# Learning to fit a nanobody to dihydroneopterin triphosphate diphosphatase

On the surface of dihydroneopterin triphosphate diphosphatase, a patch of β-strands, a stretch of helix and nearby loops forms the site that our nanobody comes to cover. Every structure and outcome described here is computed, and none has been measured in an experiment.

Target sequence: MSTEPRVGTALIITKNNRVLLMKRKSPHGEGTWSTPGGHLDFGESPEDCAVREAREEVGVQASDVKFRAITNDIFASTGKHYLTIWMETIRFSGEPTINALDEVAAIGWFDWSELPQPLFLPFQNLLAGKCYPLSKEP

Starting nanobody: EVQLVESGGGLVQAGGSLRLSCVASGIGFFLLSMAWYRQPPGNERDWVATINIQSSELADSVKGRFTVSRDNAKNTLYLQMNSLEPEDTATYYCWDDSRQIWGQGTLVTVSS

This is the structural model for those sequences.
């Protein structure tokens, strides 16, 4: 049986050197913390996906969204495989709020040295440097 | 636009210490995966250290003498260099892996 990788986006929104995170409520990664994000729709650009998901989940209108990295995320326990396209911005309007009550359990701004636990696997991979472009190693 | 600016280089005697800084200037972005490289005179650029949010790693040639650290509040990356040897003489560069940008470099000269 063949299984196809899926594509998602994740948007790193920073303000005053803190990152906006949400606690996931959906069955995929439930109870773990990550940025806003979700599946890339057919015909949608990663930029548009990141903006749409941020609005839908945490109620902010993001702009000036730029590519940051890609993680290759293999969820051994569920058999899912995602390529996650990490986007970033410092430009948004609106106050972050829980806008998708069926998908988001909590939100907050976190210092990079004091991130909440547990983290969603793709976010763990990003923070560990397991991403593209690959880190230079001997 | 994000720019990386190194400082702290200079002339130091063998056995001495220096601390290099790399500041991300411009609009304040977080530092995700950053690295230090060095280029000895007339040679290729060599990897020295990598640091990300969760961990750090050093090249074998500097392990035990150098440490890498970061100050997230200042968007600053540090390289503490102890027990310096003449072969550590190089221009030291800061590198942002995900943004694919280099700093300008800071020269370290270690004399006998």
């Amino acid at each position: 049986m063949s299984t196809e990788p899926r594509v998602g986006t994740a948007l790193i929104i920073t303000k005053n050197n803190r990152v906006l995170l949400m606690k996931r409520k959906s069955p995929h990664g439930e109870g773990t913390w990550s940025t806003p994000g979700g599946h890339l729709d057919f015909g949608e650009s990663p930029e548009d996906c990141a903006v749409r998901e941020a609005r839908e989940e945490v109620g902010v209108q993001a702009s000036d969204v730029k590519f940051r990295a890609i993680t290759n995320d293999i969820f051994a326990s569920t058999g899912k495989h995602y390529l996650t396209i990490w986007m970033e911005t410092i430009r948004f309007s609106g106050e972050p709020t829980i806008n998708a009550l069926d998908e988001v359990a909590a939100i907050g701004w976190f210092d990079w040295s004091e991130l909440p636990q547990p983290l969603f696997l793709p976010f763990q991979n990003l923070l560990a440097g397991k991403c593209y472009p690959l880190s230079k190693e001997p | 636009e994000v720019q990386l600016v190194e400082s702290g280089g200079g002339l130091v005697q063998a056995g001495g210490s220096l601390r290099l800084s790399c500041v991300a200037s411009g609009i304040g972005f977080f530092l995700l995966s950053m690295a230090w490289y060095r280029q000895p005179p007339g040679n290729e650029r060599d990897w020295v250290a990598t640091i990300n949010i969760q961990s750090s790693e050093l090249a074998d040639s500097v392990k035990g003498r150098f440490t890498v650290s970061r100050d997230n509040a200042k968007n600053t990356l540090y390289l503490q260099m102890n027990s310096l040897e003449p072969e550590d003489t190089a221009t030291y560069y800061c590198w942002d892996d995900s943004r694919q940008i280099w700093g300008q470099g800071t020269l370290v000269t270690v004399s006998s």

Numbering runs sequentially along each chain, without an antibody scheme. The target's site includes I12, T14, R68 and E88 on strands, L126, L127 and A128 in a helix, and I90, W112, G129, P133 and S135 in loops.

Each mutant is made from the best design so far, called the parent, by mutations in the binding loops CDR1, CDR2 and CDR3. The starting nanobody has no reliable placement on the target.

## 1. L32→D and D96→Q

What happens with L32→D in CDR1 and D96→Q in CDR3? The mutant is a poorer predicted binder than the starting design. One loop trades a hydrophobic side chain for an acid while the other loses an acid. Neither design has a dependable pose, so contacts cannot explain the difference.

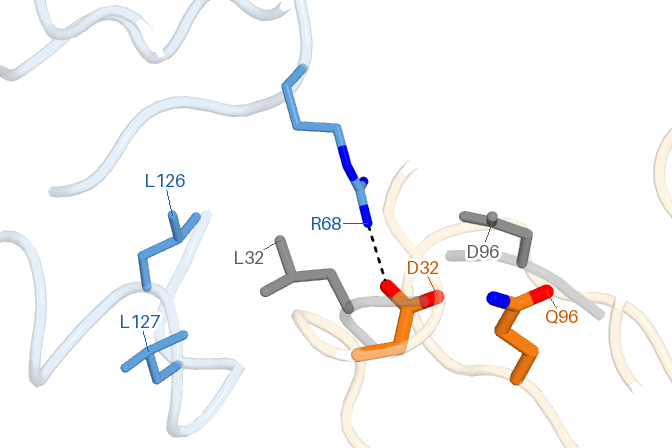
L32→D and D96→Q are shown with target R68, L126 and L127, with old side chains in gray, new ones in orange and target residues in blue. Throughout, dashed lines are the polar contacts of just the one model drawn; some don't hold up in repeat predictions, and the text doesn't count them.

## 2. T50→R and R99→D

How does the nanobody fare with T50→R in CDR2 and R99→D in CDR3? Predicted affinity falls, and the starting design remains the parent. CDR2 gains a positive charge and CDR3 has one reversed, but with the placement still uncertain, we cannot say what either meets.

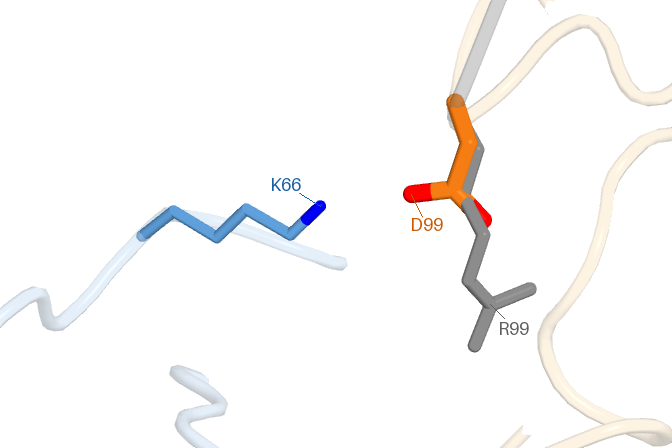
R99→D appears with target K66, the old binder overlaid on the new pose.

## 3. F29→S and I53→V

What comes of pairing F29→S in CDR1 with I53→V in CDR2? This mutant is a far better predicted binder and becomes the parent.

A definite pose now emerges. Binder V53 rests against target L127, and their backbones share a hydrogen bond, while binder S29 makes no lasting contact. The smaller valine may fit the helix more easily, or removing the phenylalanine may let CDR1 settle. Neither mutation can be credited alone.

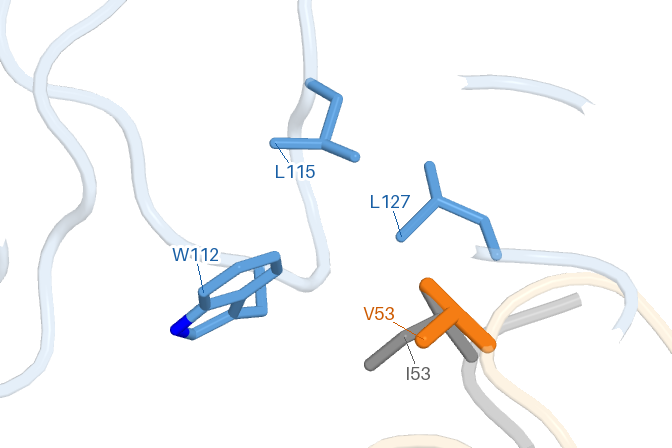
I53→V is shown with target W112, L115 and L127.

## 4. F30→R and D97→A

Where do F30→R in CDR1 and D97→A in CDR3 leave the design? It comes out far behind in the prediction.

The parent's F30 lies against target I12, T14, R68, E88 and W112. Arginine keeps only the backbone hydrogen bond to target R68, and its charge probably suits this partly hydrophobic site poorly. Binder A97 still touches target S135 but loses the hydrogen bond that aspartate makes. The pose also shifts, and binder Y37 loses its hydrogen bond to the backbone of target K136.

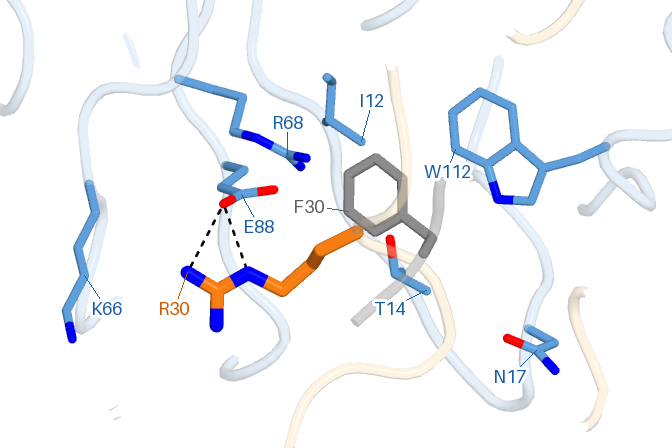
F30→R is drawn among target I12, T14, R68, E88 and W112.

## 5. F30→L and V53→D

What about F30→L in CDR1 with V53→D in CDR2? The pair is predicted to weaken binding greatly, and no reliable pose remains. Leucine is hydrophobic but lacks the broad ring that meets target I12 and W112, while aspartate brings a charge where valine touches target L127. Either could be responsible.

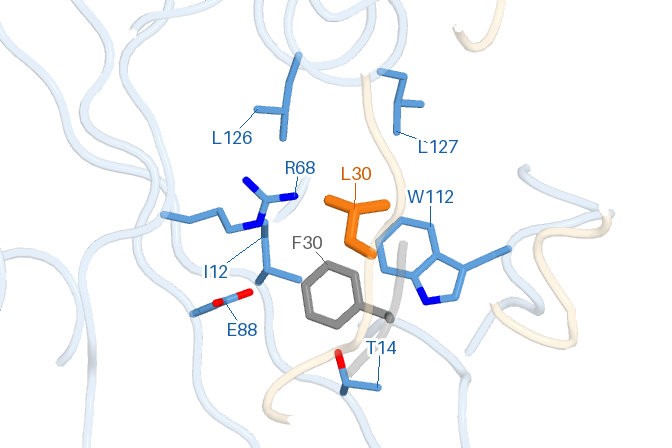
F30→L is shown with target I12, T14, R68, E88 and W112.

## 6. L31→V and Q54→H

Do L31→V in CDR1 and Q54→H in CDR2 change the prediction? Predicted affinity is much lower, and the placement becomes uncertain. In the parent, L31 only grazes target R68, and Q54 leans on target L127. A β-branched valine might alter its loop, or histidine might fit the helix poorly, but these modest contacts do not readily explain so large a drop.

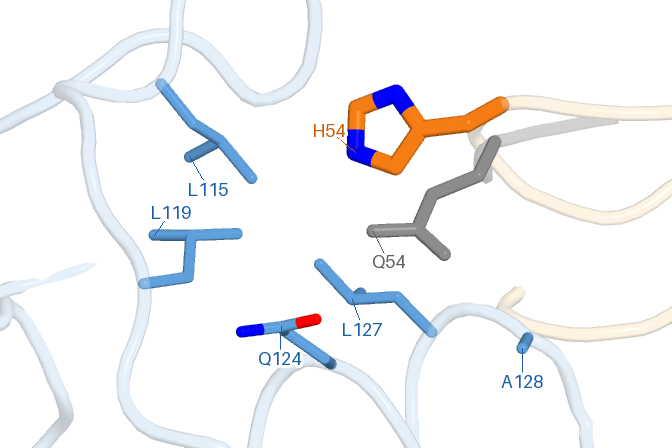
Q54→H appears with target L115, L119, Q124, L127 and A128.

## 7. L32→E and Q54→T

What follows from L32→E in CDR1 and Q54→T in CDR2? The result is a far poorer predicted binder, without a settled pose. Binder L32 normally nestles against target R68 and L126. An acid might seem a natural partner for arginine, but this spot may need nonpolar contact with the leucine and the arginine's carbon chain. The shorter threonine may also lose glutamine's contact with target L127.

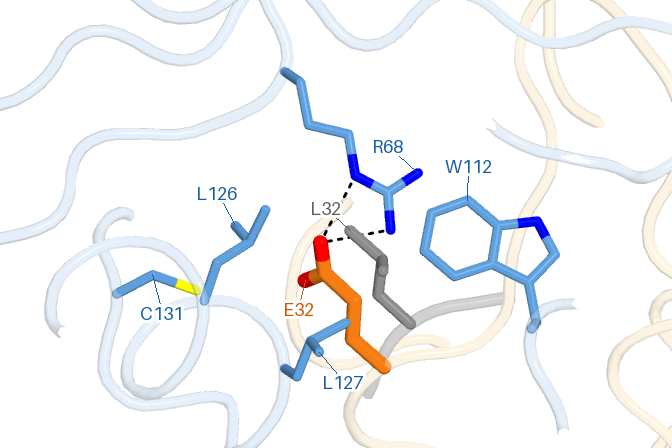
L32→E is drawn with target R68, W112, L126, L127 and C131.

## 8. D97→G and R99→D

How does CDR3 take D97→G together with R99→D? Predicted affinity falls sharply, and the pose is no longer dependable.

Binder R99 lies against target R68 despite their like charges, so reversing its charge looks attractive on paper. Aspartate is much shorter, however, and may forfeit that contact. Glycine also removes the side chain that hydrogen-bonds to target S135 and may loosen the loop.

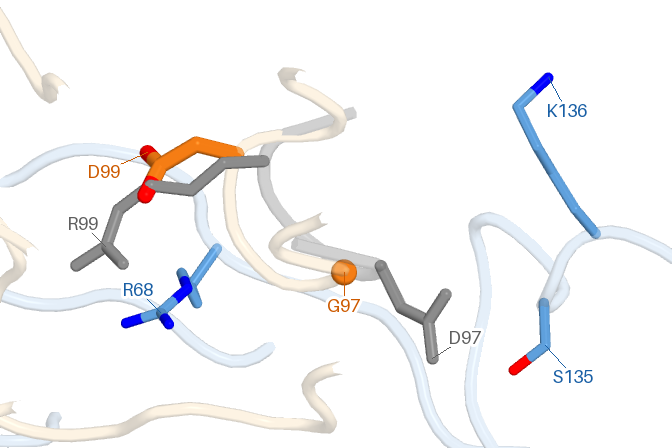
R99→D and D97→G are overlaid on the parent's pose with target R68, S135 and K136.

## 9. F30→Y and D97→Y

What is the effect of F30→Y in CDR1 and D97→Y in CDR3? Predicted affinity rises sharply, and this mutant becomes the parent, carrying S29 and V53 with it.

Binder Y30 keeps the ring against target I12, T14, R68 and W112 and hydrogen-bonds to R68 and E88. Tyrosine's hydroxyl plausibly suits a site where nonpolar and charged groups sit together. Binder Y97 gives up the hydrogen bond to target S135 but lies against both S135 and G129.

Elsewhere, binder Q100 gains a hydrogen bond to the backbone of target P133. CDR2 loosens: N52 and V53 lose their hydrogen bonds to the backbone of target A128 and L127, respectively, and binder Q54 leaves L127. The gains appear to outweigh these losses, though each tyrosine's share is unknown.

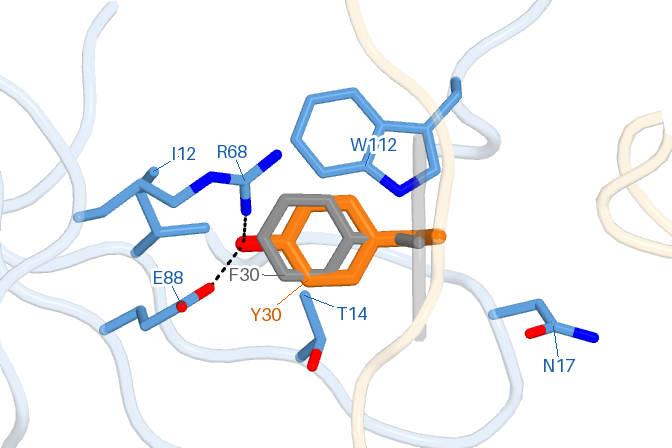
F30→Y is shown with target I12, T14, N17, R68, E88 and W112.

## 10. L32→A and Q100→W

How do L32→A in CDR1 and Q100→W in CDR3 compare with this parent? The mutant comes out far behind in the prediction and cannot be placed reliably. Alanine is probably too small to fill leucine's space against target R68, W112 and L126. Tryptophan, much bulkier than glutamine, may disrupt the hydrogen bond to the backbone of target P133.

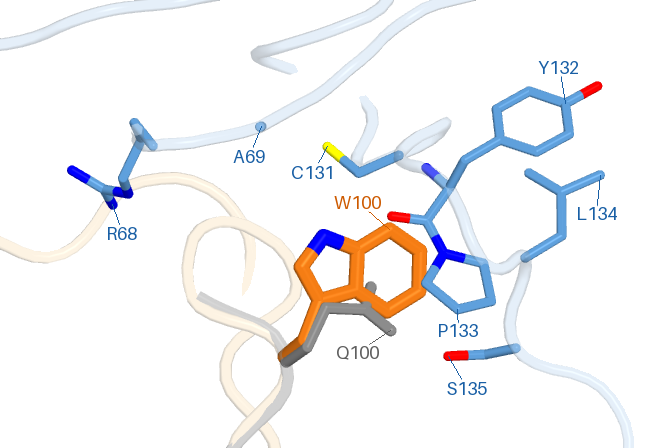
Q100→W is overlaid on the parent's pose with target R68, Y132, P133 and S135.

## 11. Y30→T and L32→F

What if CDR1 receives both Y30→T and L32→F? Predicted affinity is far lower.

Binder F32 keeps leucine's neighbours and also reaches target I12 and L127. Binder T30, however, has only a contact with target W112 and a backbone hydrogen bond to R68, and the bond to target E88 is gone. Wider contact at position 32 apparently does not replace the ring at 30.

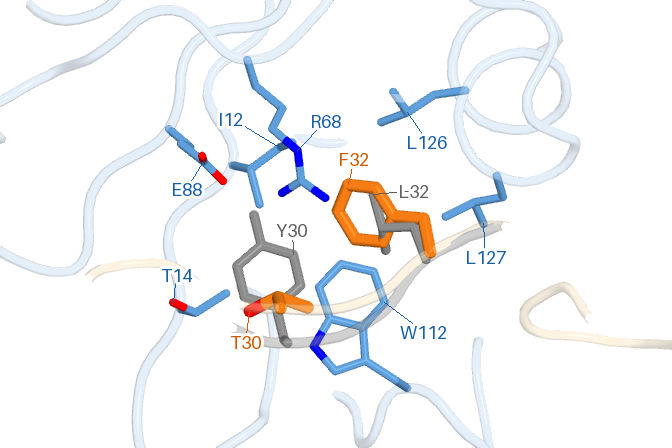
L32→F and Y30→T appear with target I12, T14, R68, E88, W112, L126 and L127.

## 12. Y30→K and S33→A

Which way do Y30→K and S33→A, both in CDR1, move the design? They are predicted to weaken binding greatly, leaving no trustworthy pose. Lysine could in principle pair with target E88, but it lacks a ring and would bring positive charge near target R68. Binder S33 only brushes target L127, A128 and G129, so lysine is the likelier cause, though the serine might help shape the loop.

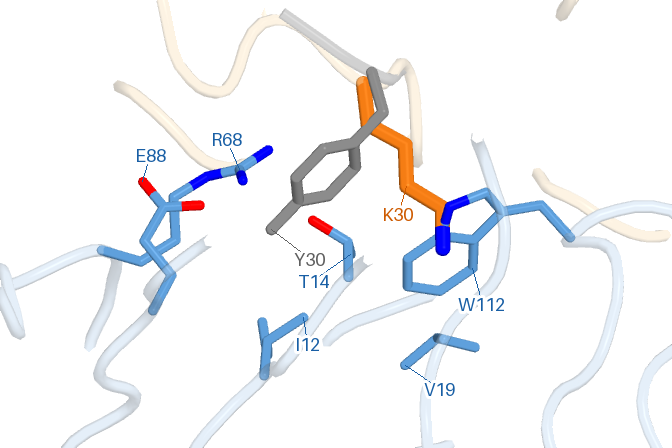
Y30→K is overlaid on the parent's pose with target I12, T14, R68, E88 and W112.

## 13. S98→R and R99→K

What do S98→R and R99→K do in CDR3? The mutant is a much poorer predicted binder, with an uncertain placement. In the parent, both positions touch target R68, and S98 hydrogen-bonds to it. Arginine at 98 would add bulk and another positive charge there, a plausible source of crowding and repulsion. Lysine preserves the charge at 99, but its own effect cannot be separated.

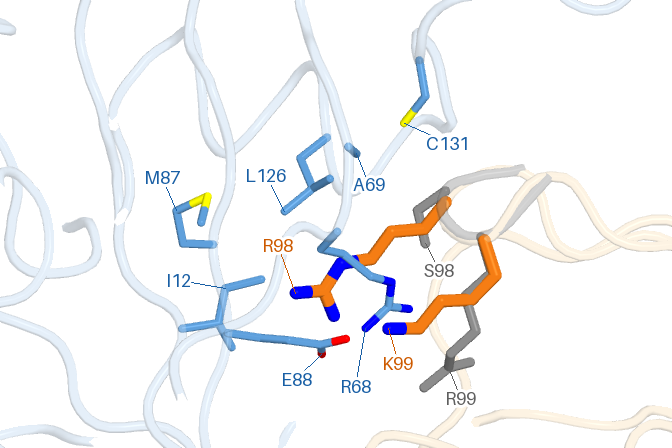
S98→R and R99→K are overlaid on the parent's pose with target R68, A69, E88 and C131.

## 14. Y30→M and L32→D

How does CDR1 respond to Y30→M with L32→D? Predicted affinity falls steeply, and no clear pose survives. Methionine offers neither tyrosine's flat ring nor its hydroxyl. Aspartate puts a charge where leucine meets target W112 and L126, and the nearby target R68 may be unable to offset the cost of burying it.

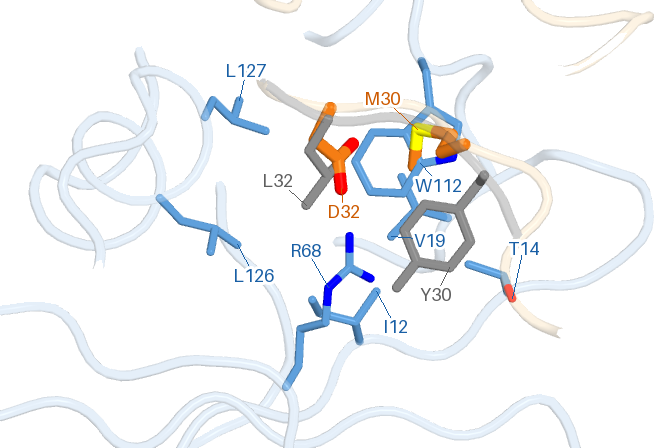
Y30→M and L32→D are overlaid on the parent's pose with target I12, R68, W112 and L126.

## 15. Y97→S and Q100→E

What changes with Y97→S and Q100→E in CDR3? Predicted affinity is about the same, and the parent is kept.

Binder S97 touches target S135 but no longer G129, and binder E100 merely skims target P133, without the hydrogen bond. Meanwhile, binder Y37 and T50 gain hydrogen bonds to target S135, and binder W47 meets target K136. These new contacts may compensate, suggesting that this loop can be held in more than one way.

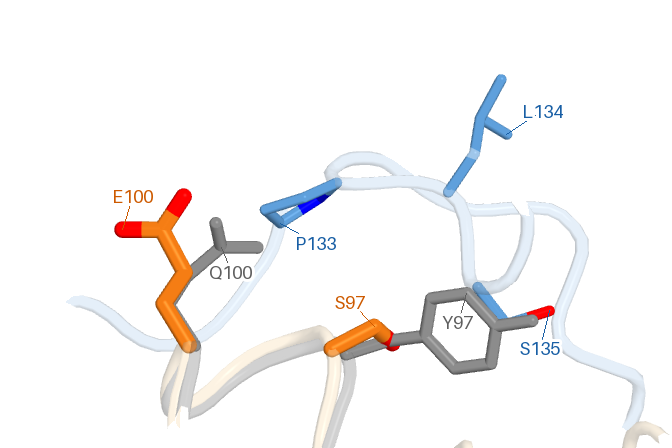
Y97→S and Q100→E appear with target P133, L134 and S135, the old binder overlaid on the new pose.

## 16. N52→I and Q54→T

Where does the design stand after N52→I and Q54→T in CDR2? It comes out far behind in the prediction.

Binder I52 presses on target A128, which asparagine only grazes, while T54 loses glutamine's faint touch on target Q117 and L119. The backbone of binder A73 gains a hydrogen bond to target N17, but binder Y97 leaves target G129 and binder Q100 loses its bond to target P133. Closer contact in CDR2 may come at the expense of the fit elsewhere.

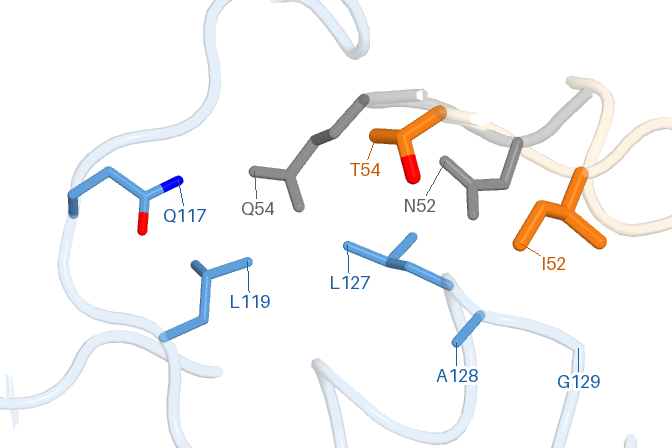
N52→I and Q54→T are shown with target Q117, L119, L127, A128 and G129.

## 17. I27→L and Q54→N

How do I27→L in CDR1 and Q54→N in CDR2 fare? The mutant is roughly level with the parent in the prediction and is not carried forward. Leucine rests on target I90 as isoleucine does. Binder N54 brushes target S113 and Q117, where glutamine brushes Q117 and L119. Both mutations preserve side-chain character, which probably explains the tolerance.

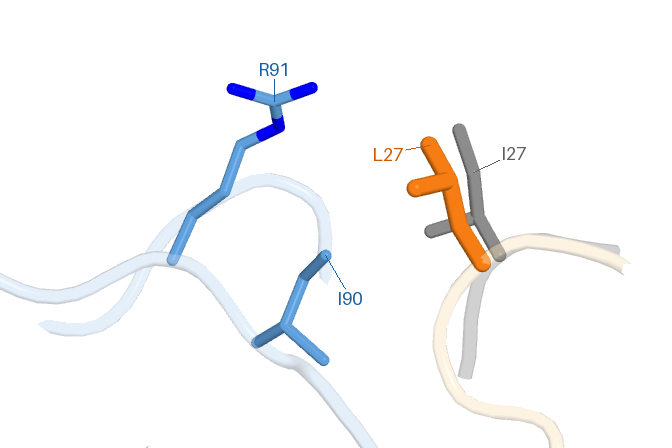
I27→L is drawn with target I90 and R91.

## 18. V53→E and S98→D

What results from V53→E in CDR2 and S98→D in CDR3? Predicted affinity is much lower, and the pose becomes unreliable. Glutamate puts a charge where valine meets the hydrophobic target L127, echoing V53→D. Aspartate might pair with target R68, but it could also disturb the place where the small serine hydrogen-bonds to it. The two effects cannot be told apart.

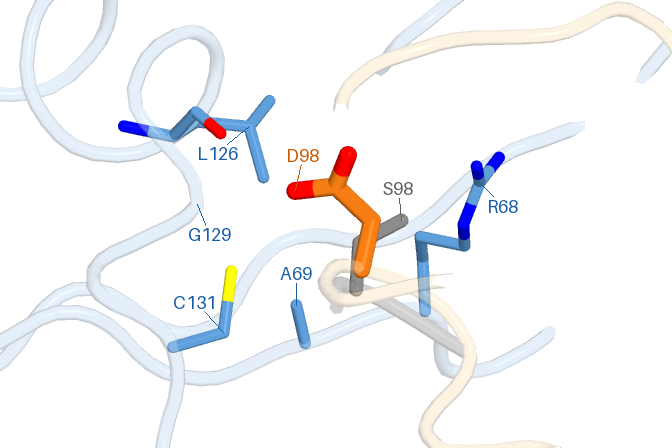
S98→D is overlaid on the parent's pose with target R68, A69, L126, G129 and C131.

## What this target wants from a binder

The best design overall is mutant 9, a far better predicted binder than the start, with a confidently modelled interface. It carries F29→S, F30→Y, I53→V and D97→Y.

Final nanobody: EVQLVESGGGLVQAGGSLRLSCVASGIGSYLLSMAWYRQPPGNERDWVATINVQSSELADSVKGRFTVSRDNAKNTLYLQMNSLEPEDTATYYCWDYSRQIWGQGTLVTVSS

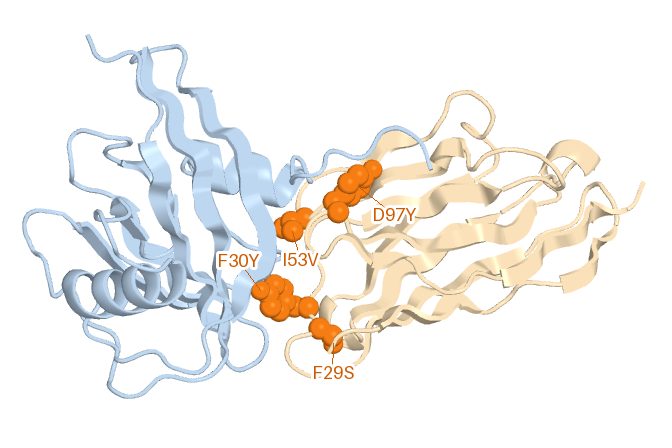
The whole final complex shows the target in pale blue and the binder in pale orange, with side chains that differ from the start as orange spheres.

Because the mutations come in pairs, preferences at single positions are inferences. The predictions favor an interface built around target R68 and its hydrophobic neighbours. In CDR1, that means an aromatic ring at binder position 30, with tyrosine also hydrogen-bonding to target E88, and leucine at 32 against target W112 and L126. Either isoleucine or leucine at binder position 27 covers target I90. In CDR2, they favor valine at 53 against target L127.

In CDR3, the predictions favor keeping the small, polar S98 and the long R99 beside target R68. Binder Y97 and Q100 hold the target loop from G129 to S135, though serine and glutamate together do about as well, and framework R45 adds a contact with target P138.

The predictions argue against non-aromatic residues at binder position 30, acids at 32 or 53, and charges at 98. They also discourage adding an acid merely because target R68 is near: the favored designs meet that arginine with close packing and neutral hydrogen-bonding groups.